Researcher: The target is a HicB family antitoxin from a type II toxin-antitoxin system of Photobacterium kishitanii, possibly just one domain. The site spans strands, loops and a helical edge.

Target sequence: MKYLYPVAIELGDEKTAYGVCFPDLDGCFTAGDTYDEALINAPDAIDMYLEDLADNGKTPPIPTKIEAHINDPEYVVFLWSIIEIDVSPYMGGQ

Starting nanobody, numbered sequentially: QVQLQESGGGLVQAGGSLRLSCAASGNISRIAVRGWYRQAPGKEREFVAAIFARVFTKYADSVKGRFTISRDNAKNTVYLQMNSLKPEDTAVYYCASASRKYWGQGTQVTVSS

In silico complex, binder last:
Amino acid sequence: MKYLYPVAIELGDEKTAYGVCFPDLDGCFTAGDTYDEALINAPDAIDMYLEDLADNGKTPPIPTKIEAHINDPEYVVFLWSIIEIDVSPYMGGQ
Amino acid sequence: QVQLQESGGGLVQAGGSLRLSCAASGNISRIAVRGWYRQAPGKEREFVAAIFARVFTKYADSVKGRFTISRDNAKNTVYLQMNSLKPEDTAVYYCASASRKYWGQGTQVTVSS
Repeated sequence: MKYLYPVAIELGDEKTAYGVCFPDLDGCFTAGDTYDEALINAPDAIDMYLEDLADNGKTPPIPTKIEAHINDPEYVVFLWSIIEIDVSPYMGGQ
Repeated sequence: QVQLQESGGGLVQAGGSLRLSCAASGNISRIAVRGWYRQAPGKEREFVAAIFARVFTKYADSVKGRFTISRDNAKNTVYLQMNSLKPEDTAVYYCASASRKYWGQGTQVTVSS
């Protein structure tokens, strides 16, 4: 089973990191020194978050659509992407 | 390597305010994204607030409108202003990097009724 999570990336520069936020994953963040590194780091951050939820008996949040967030003033300075995650390891707590 | 040091915790009455600080030291040029998490006894650690390198901030629903995260880049310090405190805000508050690789030791906040 695969979920498609929207990911928001705040652009950095040569002195600041590119911050990564996931609207559907409260408290899940990562970063990279470049845009590409931020995207490369994003799947691992999601997997760690979902593993922690599973360890506490919780299932992966159902993703929202990226269209729900593109015009949200909270995210106005972000670039958006979508990350596919195989959530099968986290679905059955039994 | 990065070191994070929380301070500003303490005992406060309900309705009161506290300001937590998270000072970063070491190789800190790339750790602009920092978050606050908290853990009450017998409960899971939960997200409180985060601040990104440029402008973005995010809050847990339970603290929106009461807590404000901010930064002083000259001091490499992130702050959490906690207003209108409630007994359910009682916890150890931790500062962490975005990767959650680096954590502070925690600072106790106790809100009495």

Modeller: All structures and binding effects here are computed, not measured.

Researcher: In CDR2, F56 packs against target C21, E74, Y75 and F78, and its backbone bonds to target E10. T57 grazes target E74. What about F56->G with T57->D?

Modeller: That mutant scores far below the start, with no reliable pose. Glycine may loosen the loop, and aspartate may repel target E74.

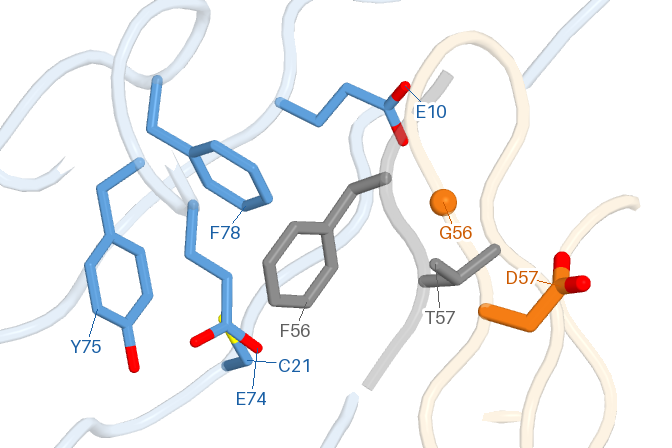
F56->G and T57->D near target E10 and F78, with old side chains gray, new ones orange and the target blue. Each close-up shows one of several predicted models, with close polar atoms joined by dashes; the description keeps to bonds found in a majority of the models.

Researcher: A53 and V55 hydrogen-bond through their backbones to target E10, and A53 touches target T16. And A53->P with V55->G?

Modeller: Predicted binding is about unchanged. P53 still touches target T16, but the backbone bonds from 53, 55 and 56 go. The contacts don't explain why that costs so little.

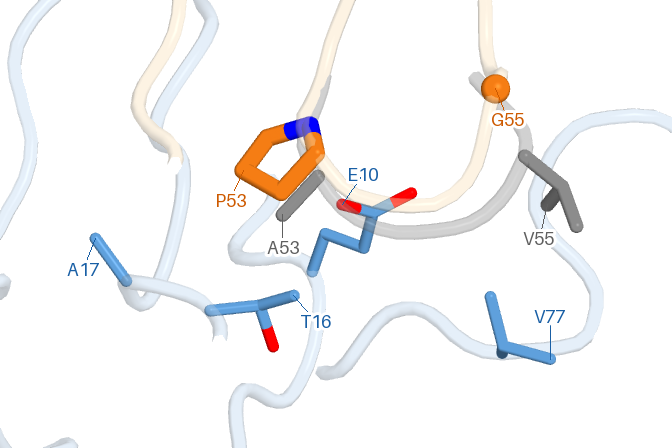
A53->P and V55->G beside target E10 and T16.

Researcher: R54's backbone also bonds to target E10, and R54 reaches target L11. What of R54->I, V55->I, F56->T and T57->D?

Modeller: They are predicted to destabilize the complex severely, leaving no dependable pose. Consecutive beta-branched residues might distort the turn around target E10.

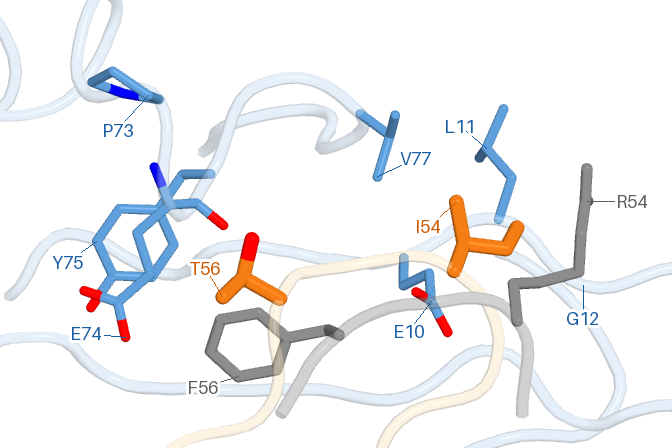
F56->T and R54->I, overlaid on the baseline pose near target E10 and L11.

Researcher: F52 lies against target E10, G19, V20, C21, F29 and F78. How do F52->Y and A53->V fare?

Modeller: The mutant is a poorer predicted binder. V53 adds target A17, but Y52 loses target E10 and F78. The hydroxyl may fit this largely nonpolar pocket badly.

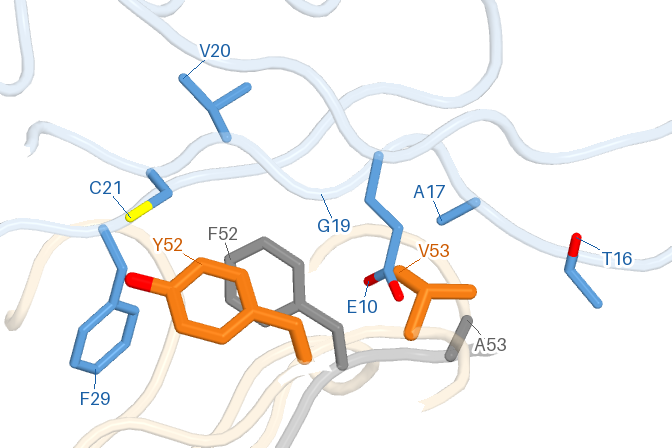
F52->Y and A53->V among target A17, C21 and F29.

Researcher: What about A53->P with F56->Y, near target T16 and E74 respectively?

Modeller: This pair is predicted to bind more tightly and becomes the baseline. P53 touches target T16 and A17, while Y56 hydrogen-bonds to target E74 and keeps its backbone bond to E10. Proline may stiffen the loop, though either replacement could be responsible.

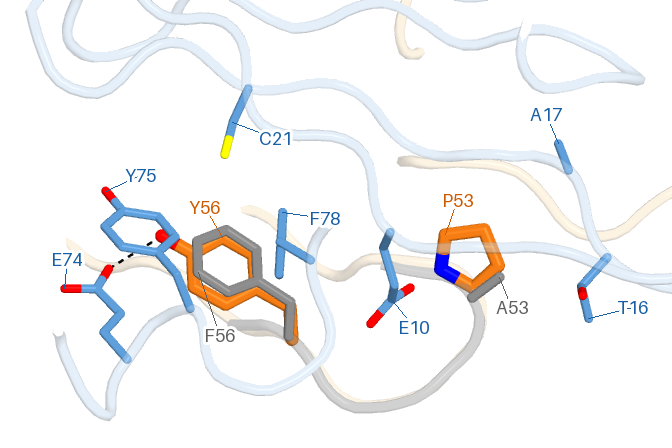
F56->Y and A53->P near target A17 and E74.

Researcher: In CDR1, I31 pairs with the backbone of target K15 and A17; in CDR3, R100 skims target G27 and Y49. Suppose I31->W, F52->I, P53->H and R100->Y?

Modeller: The set is computed to be highly unfavorable, without a trustworthy pose. Losing F52's flat ring while enlarging nearby residues may spoil the fit.

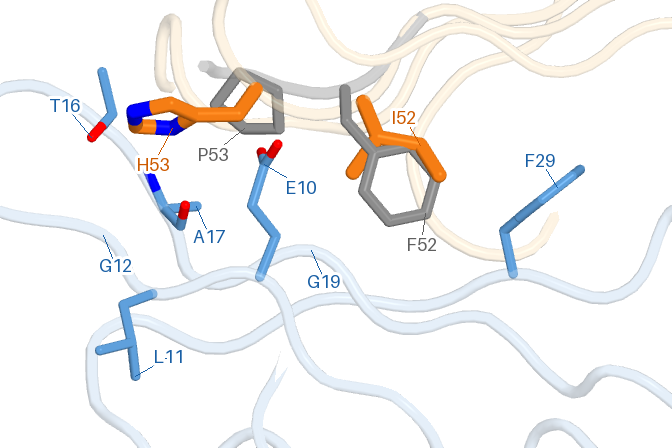
F52->I and P53->H, overlaid on the baseline pose near target T16 and F29.

Researcher: R54 now forms a salt bridge with target D13, and V55 still bonds to target E10. And R54->G with V55->G?

Modeller: The mutant is predicted to bind more weakly. G54 keeps its backbone bond to target E10, but G55 does not, and the bridge disappears. Adjacent glycines may make the turn too flexible.

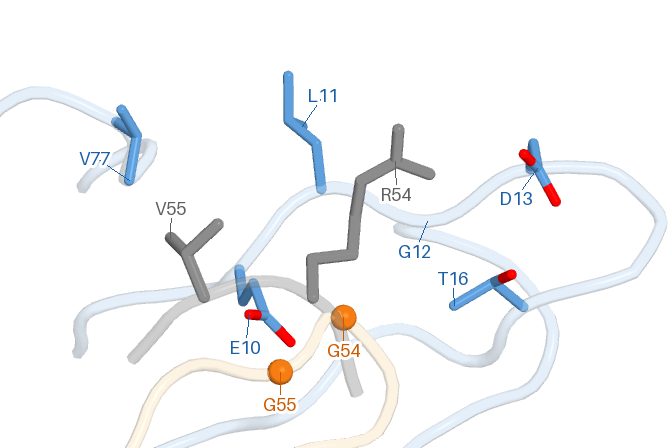
R54->G and V55->G beside target E10 and D13.

Researcher: V33 rests on target F29, and A98 on target T30. What about I31->L, V33->T, A98->R and R100->K?

Modeller: It scores far below the baseline, and its placement is uncertain. Threonine brings polarity to an aromatic contact and arginine may crowd target T30, but neither is tested alone.

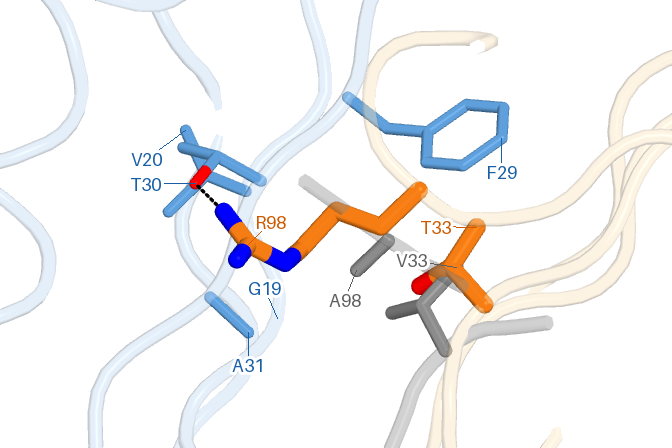
A98->R and V33->T near target F29 and T30.

Researcher: What happens with F52->N in the pocket and A98->N at target T30?

Modeller: This is a much poorer predicted binder, with no convincing pose. A small polar amide probably cannot replace phenylalanine's packing.

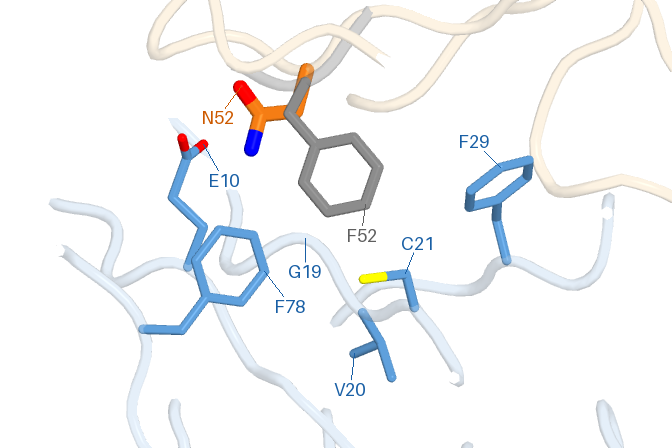
F52->N, overlaid on the baseline pose near target C21, F29 and F78.

Researcher: R30 bridges to target D33 and bonds to the backbone of target D13, E14 and T16. S99 brushes target F29 and M48. How about R30->L, V33->I and S99->N?

Modeller: They are predicted to destabilize the complex. I33 adds target G19 and A31, and N99 remains marginal, but L30 holds no lasting contact. Losing arginine's polar links may outweigh the extra packing.

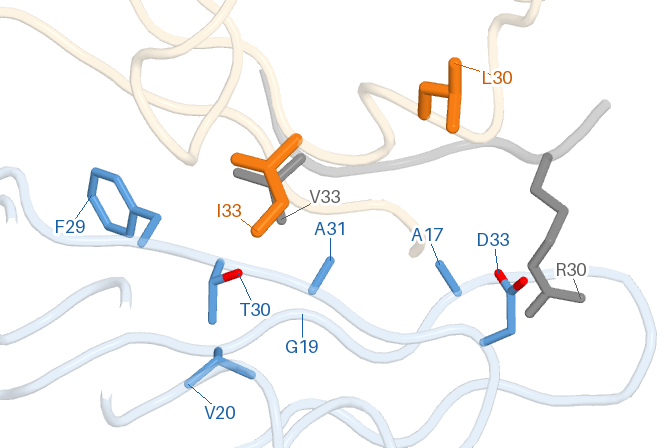
V33->I and R30->L near target F29, A31 and D33.

Researcher: And R30->Y, F52->K, P53->Y and Y56->G, whose old residues touch target D33, F29, A17 and E74 respectively?

Modeller: The combination is computed to be strongly unfavorable and gives no credible pose. Burying lysine in the pocket is one plausible cause.

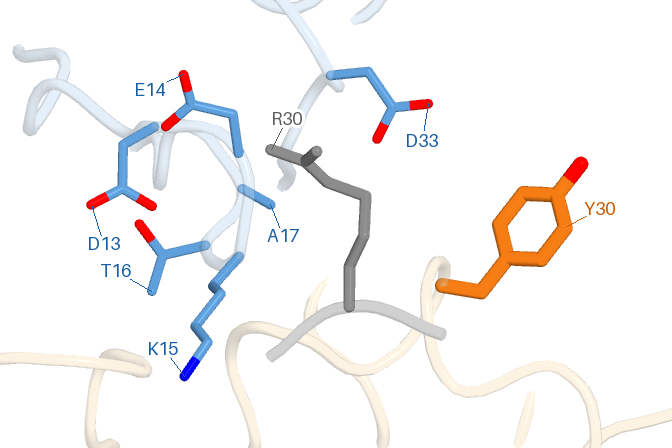
R30->Y, overlaid on the baseline pose near target D13 and D33.

Researcher: Binder K58 forms a salt bridge with target E74. What of R54->K, V55->L, Y56->D and K58->T?

Modeller: The mutant is predicted to bind far more weakly, with no settled pose. Adding an acid and removing a base near target E10 and E74 probably causes repulsion.

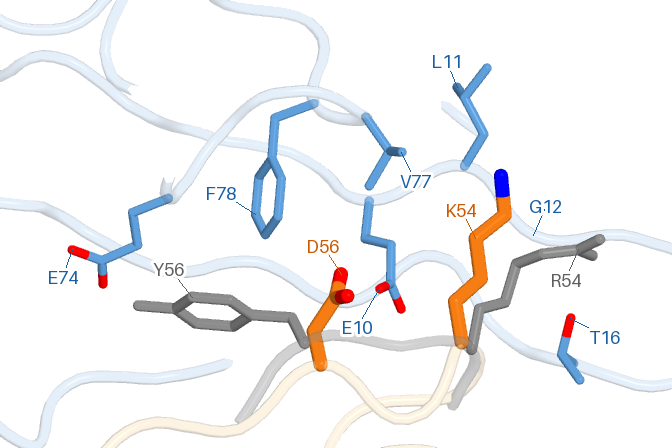
R54->K and Y56->D, overlaid on the baseline pose near target E10 and E74.

Researcher: A50 packs against target F29. What about R30->K, I31->E, A50->G and F52->W?

Modeller: That scores below the baseline. K30 touches target D33 without a salt bridge, and E31 and G50 disengage. W52 bonds to target V20's backbone but loses E10 and F78, suggesting the larger ring sits differently.

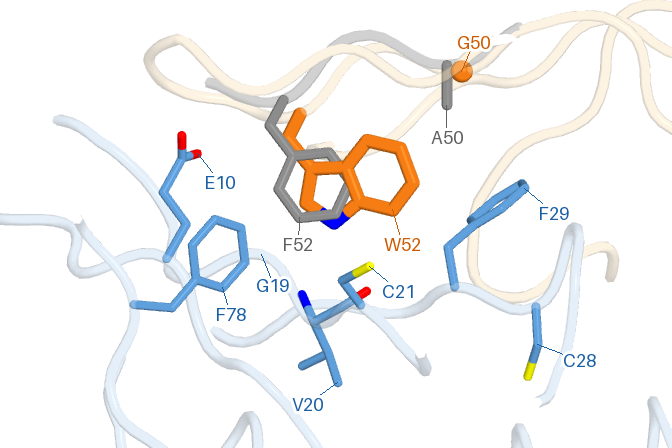
F52->W and A50->G near target V20 and F29.

Researcher: And F52->L in the pocket, with Y56->F beside target E74?

Modeller: It is a poorer predicted binder. L52 loses target V20 and C21, and F56 cannot hydrogen-bond to target E74. Leucine may underfill the pocket.

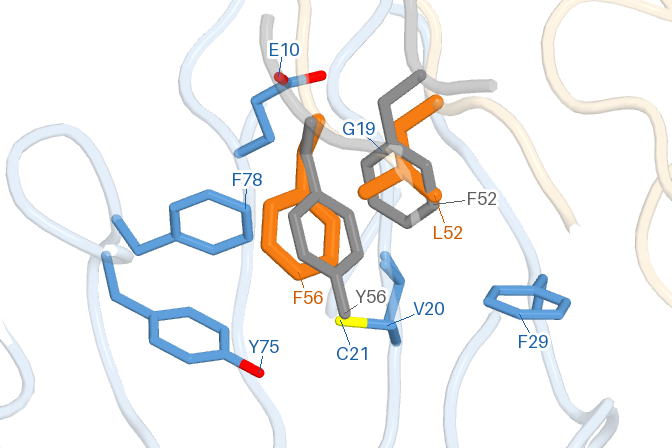
F52->L and Y56->F near target V20, C21 and F78.

Researcher: A32 barely reaches target A17. What about A32->K, V33->I, R54->A and A98->E, the others lying at target F29, D13 and T30?

Modeller: Together they are predicted to stabilize the complex, and they carry forward. K32 packs along target A17, A31 and G32 and bridges to target D33. I33 adds target A31, and E98 stays on target T30. A54 gives up the bridge to target D13 but keeps its backbone bond to E10. The lysine may compensate, although its effect is not isolated.

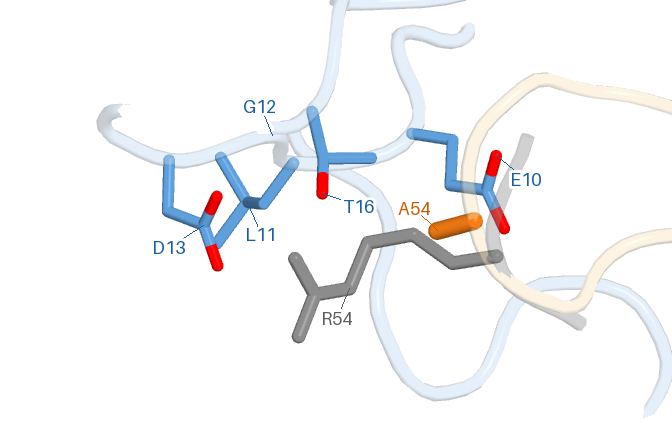
R54->A beside target E10 and D13.

Researcher: Y56 still bonds to target E74, S99 now bonds to target F29 and T30, and R100 bridges to target D52. How do Y56->S, S99->N and R100->L fare?

Modeller: The mutant is predicted to bind more tightly, making it the baseline. S56 bonds to target E10 through both backbone and hydroxyl. N99 keeps serine's bonds and adds packing on target M48. L100 has no persistent contact, but framework R45 takes over target D52. The added polar bond and packing may offset the lost ring.

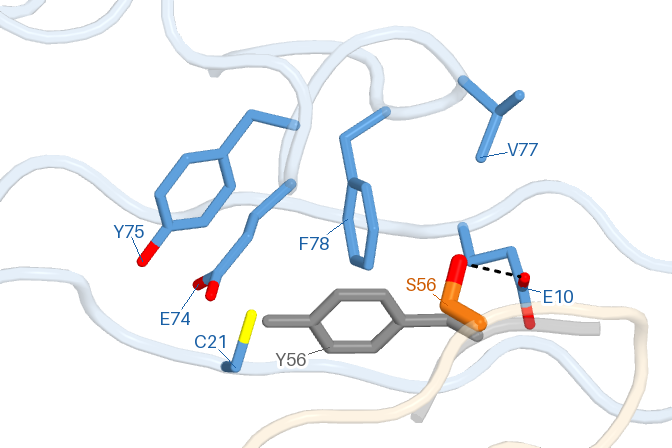
Y56->S near target E10, E74 and F78.

Researcher: P53 now packs on target A17 and G19, while V55 and S56 bond to target E10. And P53->A, V55->T and S56->A?

Modeller: These are computed to be unfavorable. Each new residue's backbone bonds to target E10, but A53 loses target G19 and A56 lacks the hydroxyl. Backbone bonds apparently don't make up for those losses.

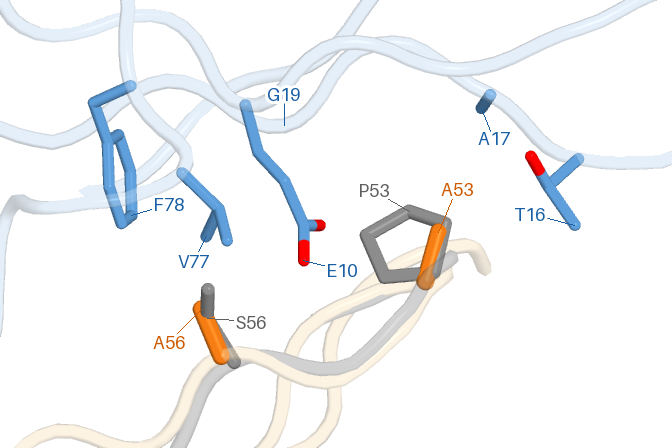
S56->A and P53->A near target E10 and G19.

Researcher: What about A50->I at target F29, P53->Q at target A17 and S56->Y at target E10?

Modeller: It scores far below the baseline, without a reliable pose. Tyrosine was accommodated at 56 earlier, so crowding at 50 or 53 seems likelier.

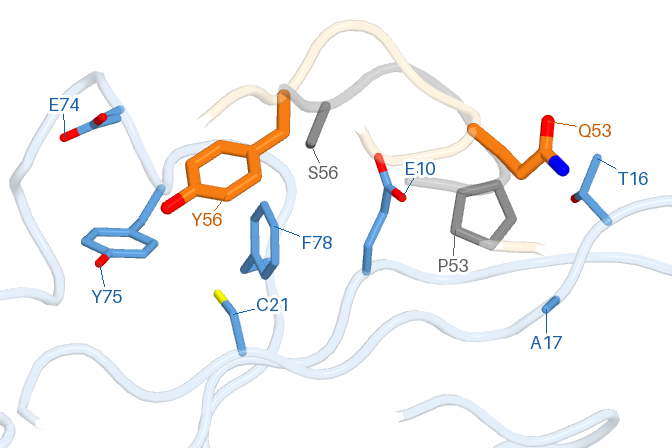
S56->Y and P53->Q near target E10, A17 and F78.

Researcher: Which design comes out best overall?

Modeller: The one carrying A32->K, V33->I, A53->P, R54->A, F56->S, A98->E, S99->N and R100->L. It is a far better predicted binder than the start, with a confidently modelled interface.

Final sequence: QVQLQESGGGLVQAGGSLRLSCAASGNISRIKIRGWYRQAPGKEREFVAAIFPAVSTKYADSVKGRFTISRDNAKNTVYLQMNSLKPEDTAVYYCASENLKYWGQGTQVTVSS

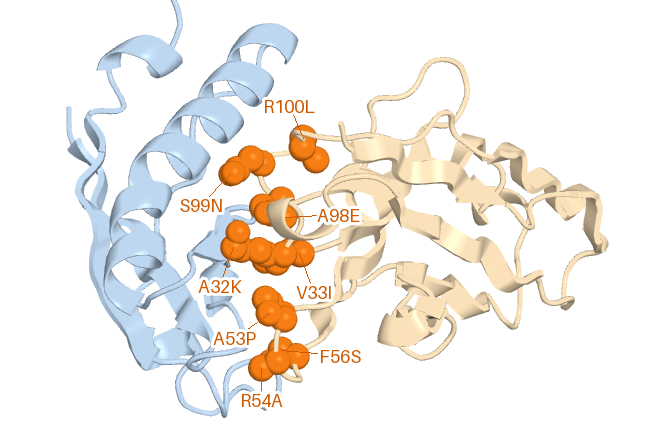
The final complex, with the target pale blue, the binder pale orange and changed side chains as orange spheres.

Researcher: So what does this target want?

Modeller: The predictions favor phenylalanine at 52, between target C21, F29 and F78; every mutant replacing it scores lower, though always alongside other changes. Nonpolar I33, F47 and A50 surround target F29. The CDR2 turn does best with proline at 53, backbone bonds from 54 to 56 to target E10, and a small hydroxyl at 56. N99 pairs with target F29's backbone and bonds to T30.

Around the rim, the predictions favor complementary charges: binder K32, R45 and K64 meet target D33, D52 and E74, and binder E44 meets target K58. They argue against acids at 56 or 57, adjacent glycines in the turn, and bulk at 50 or 53, although all that evidence comes from combined replacements.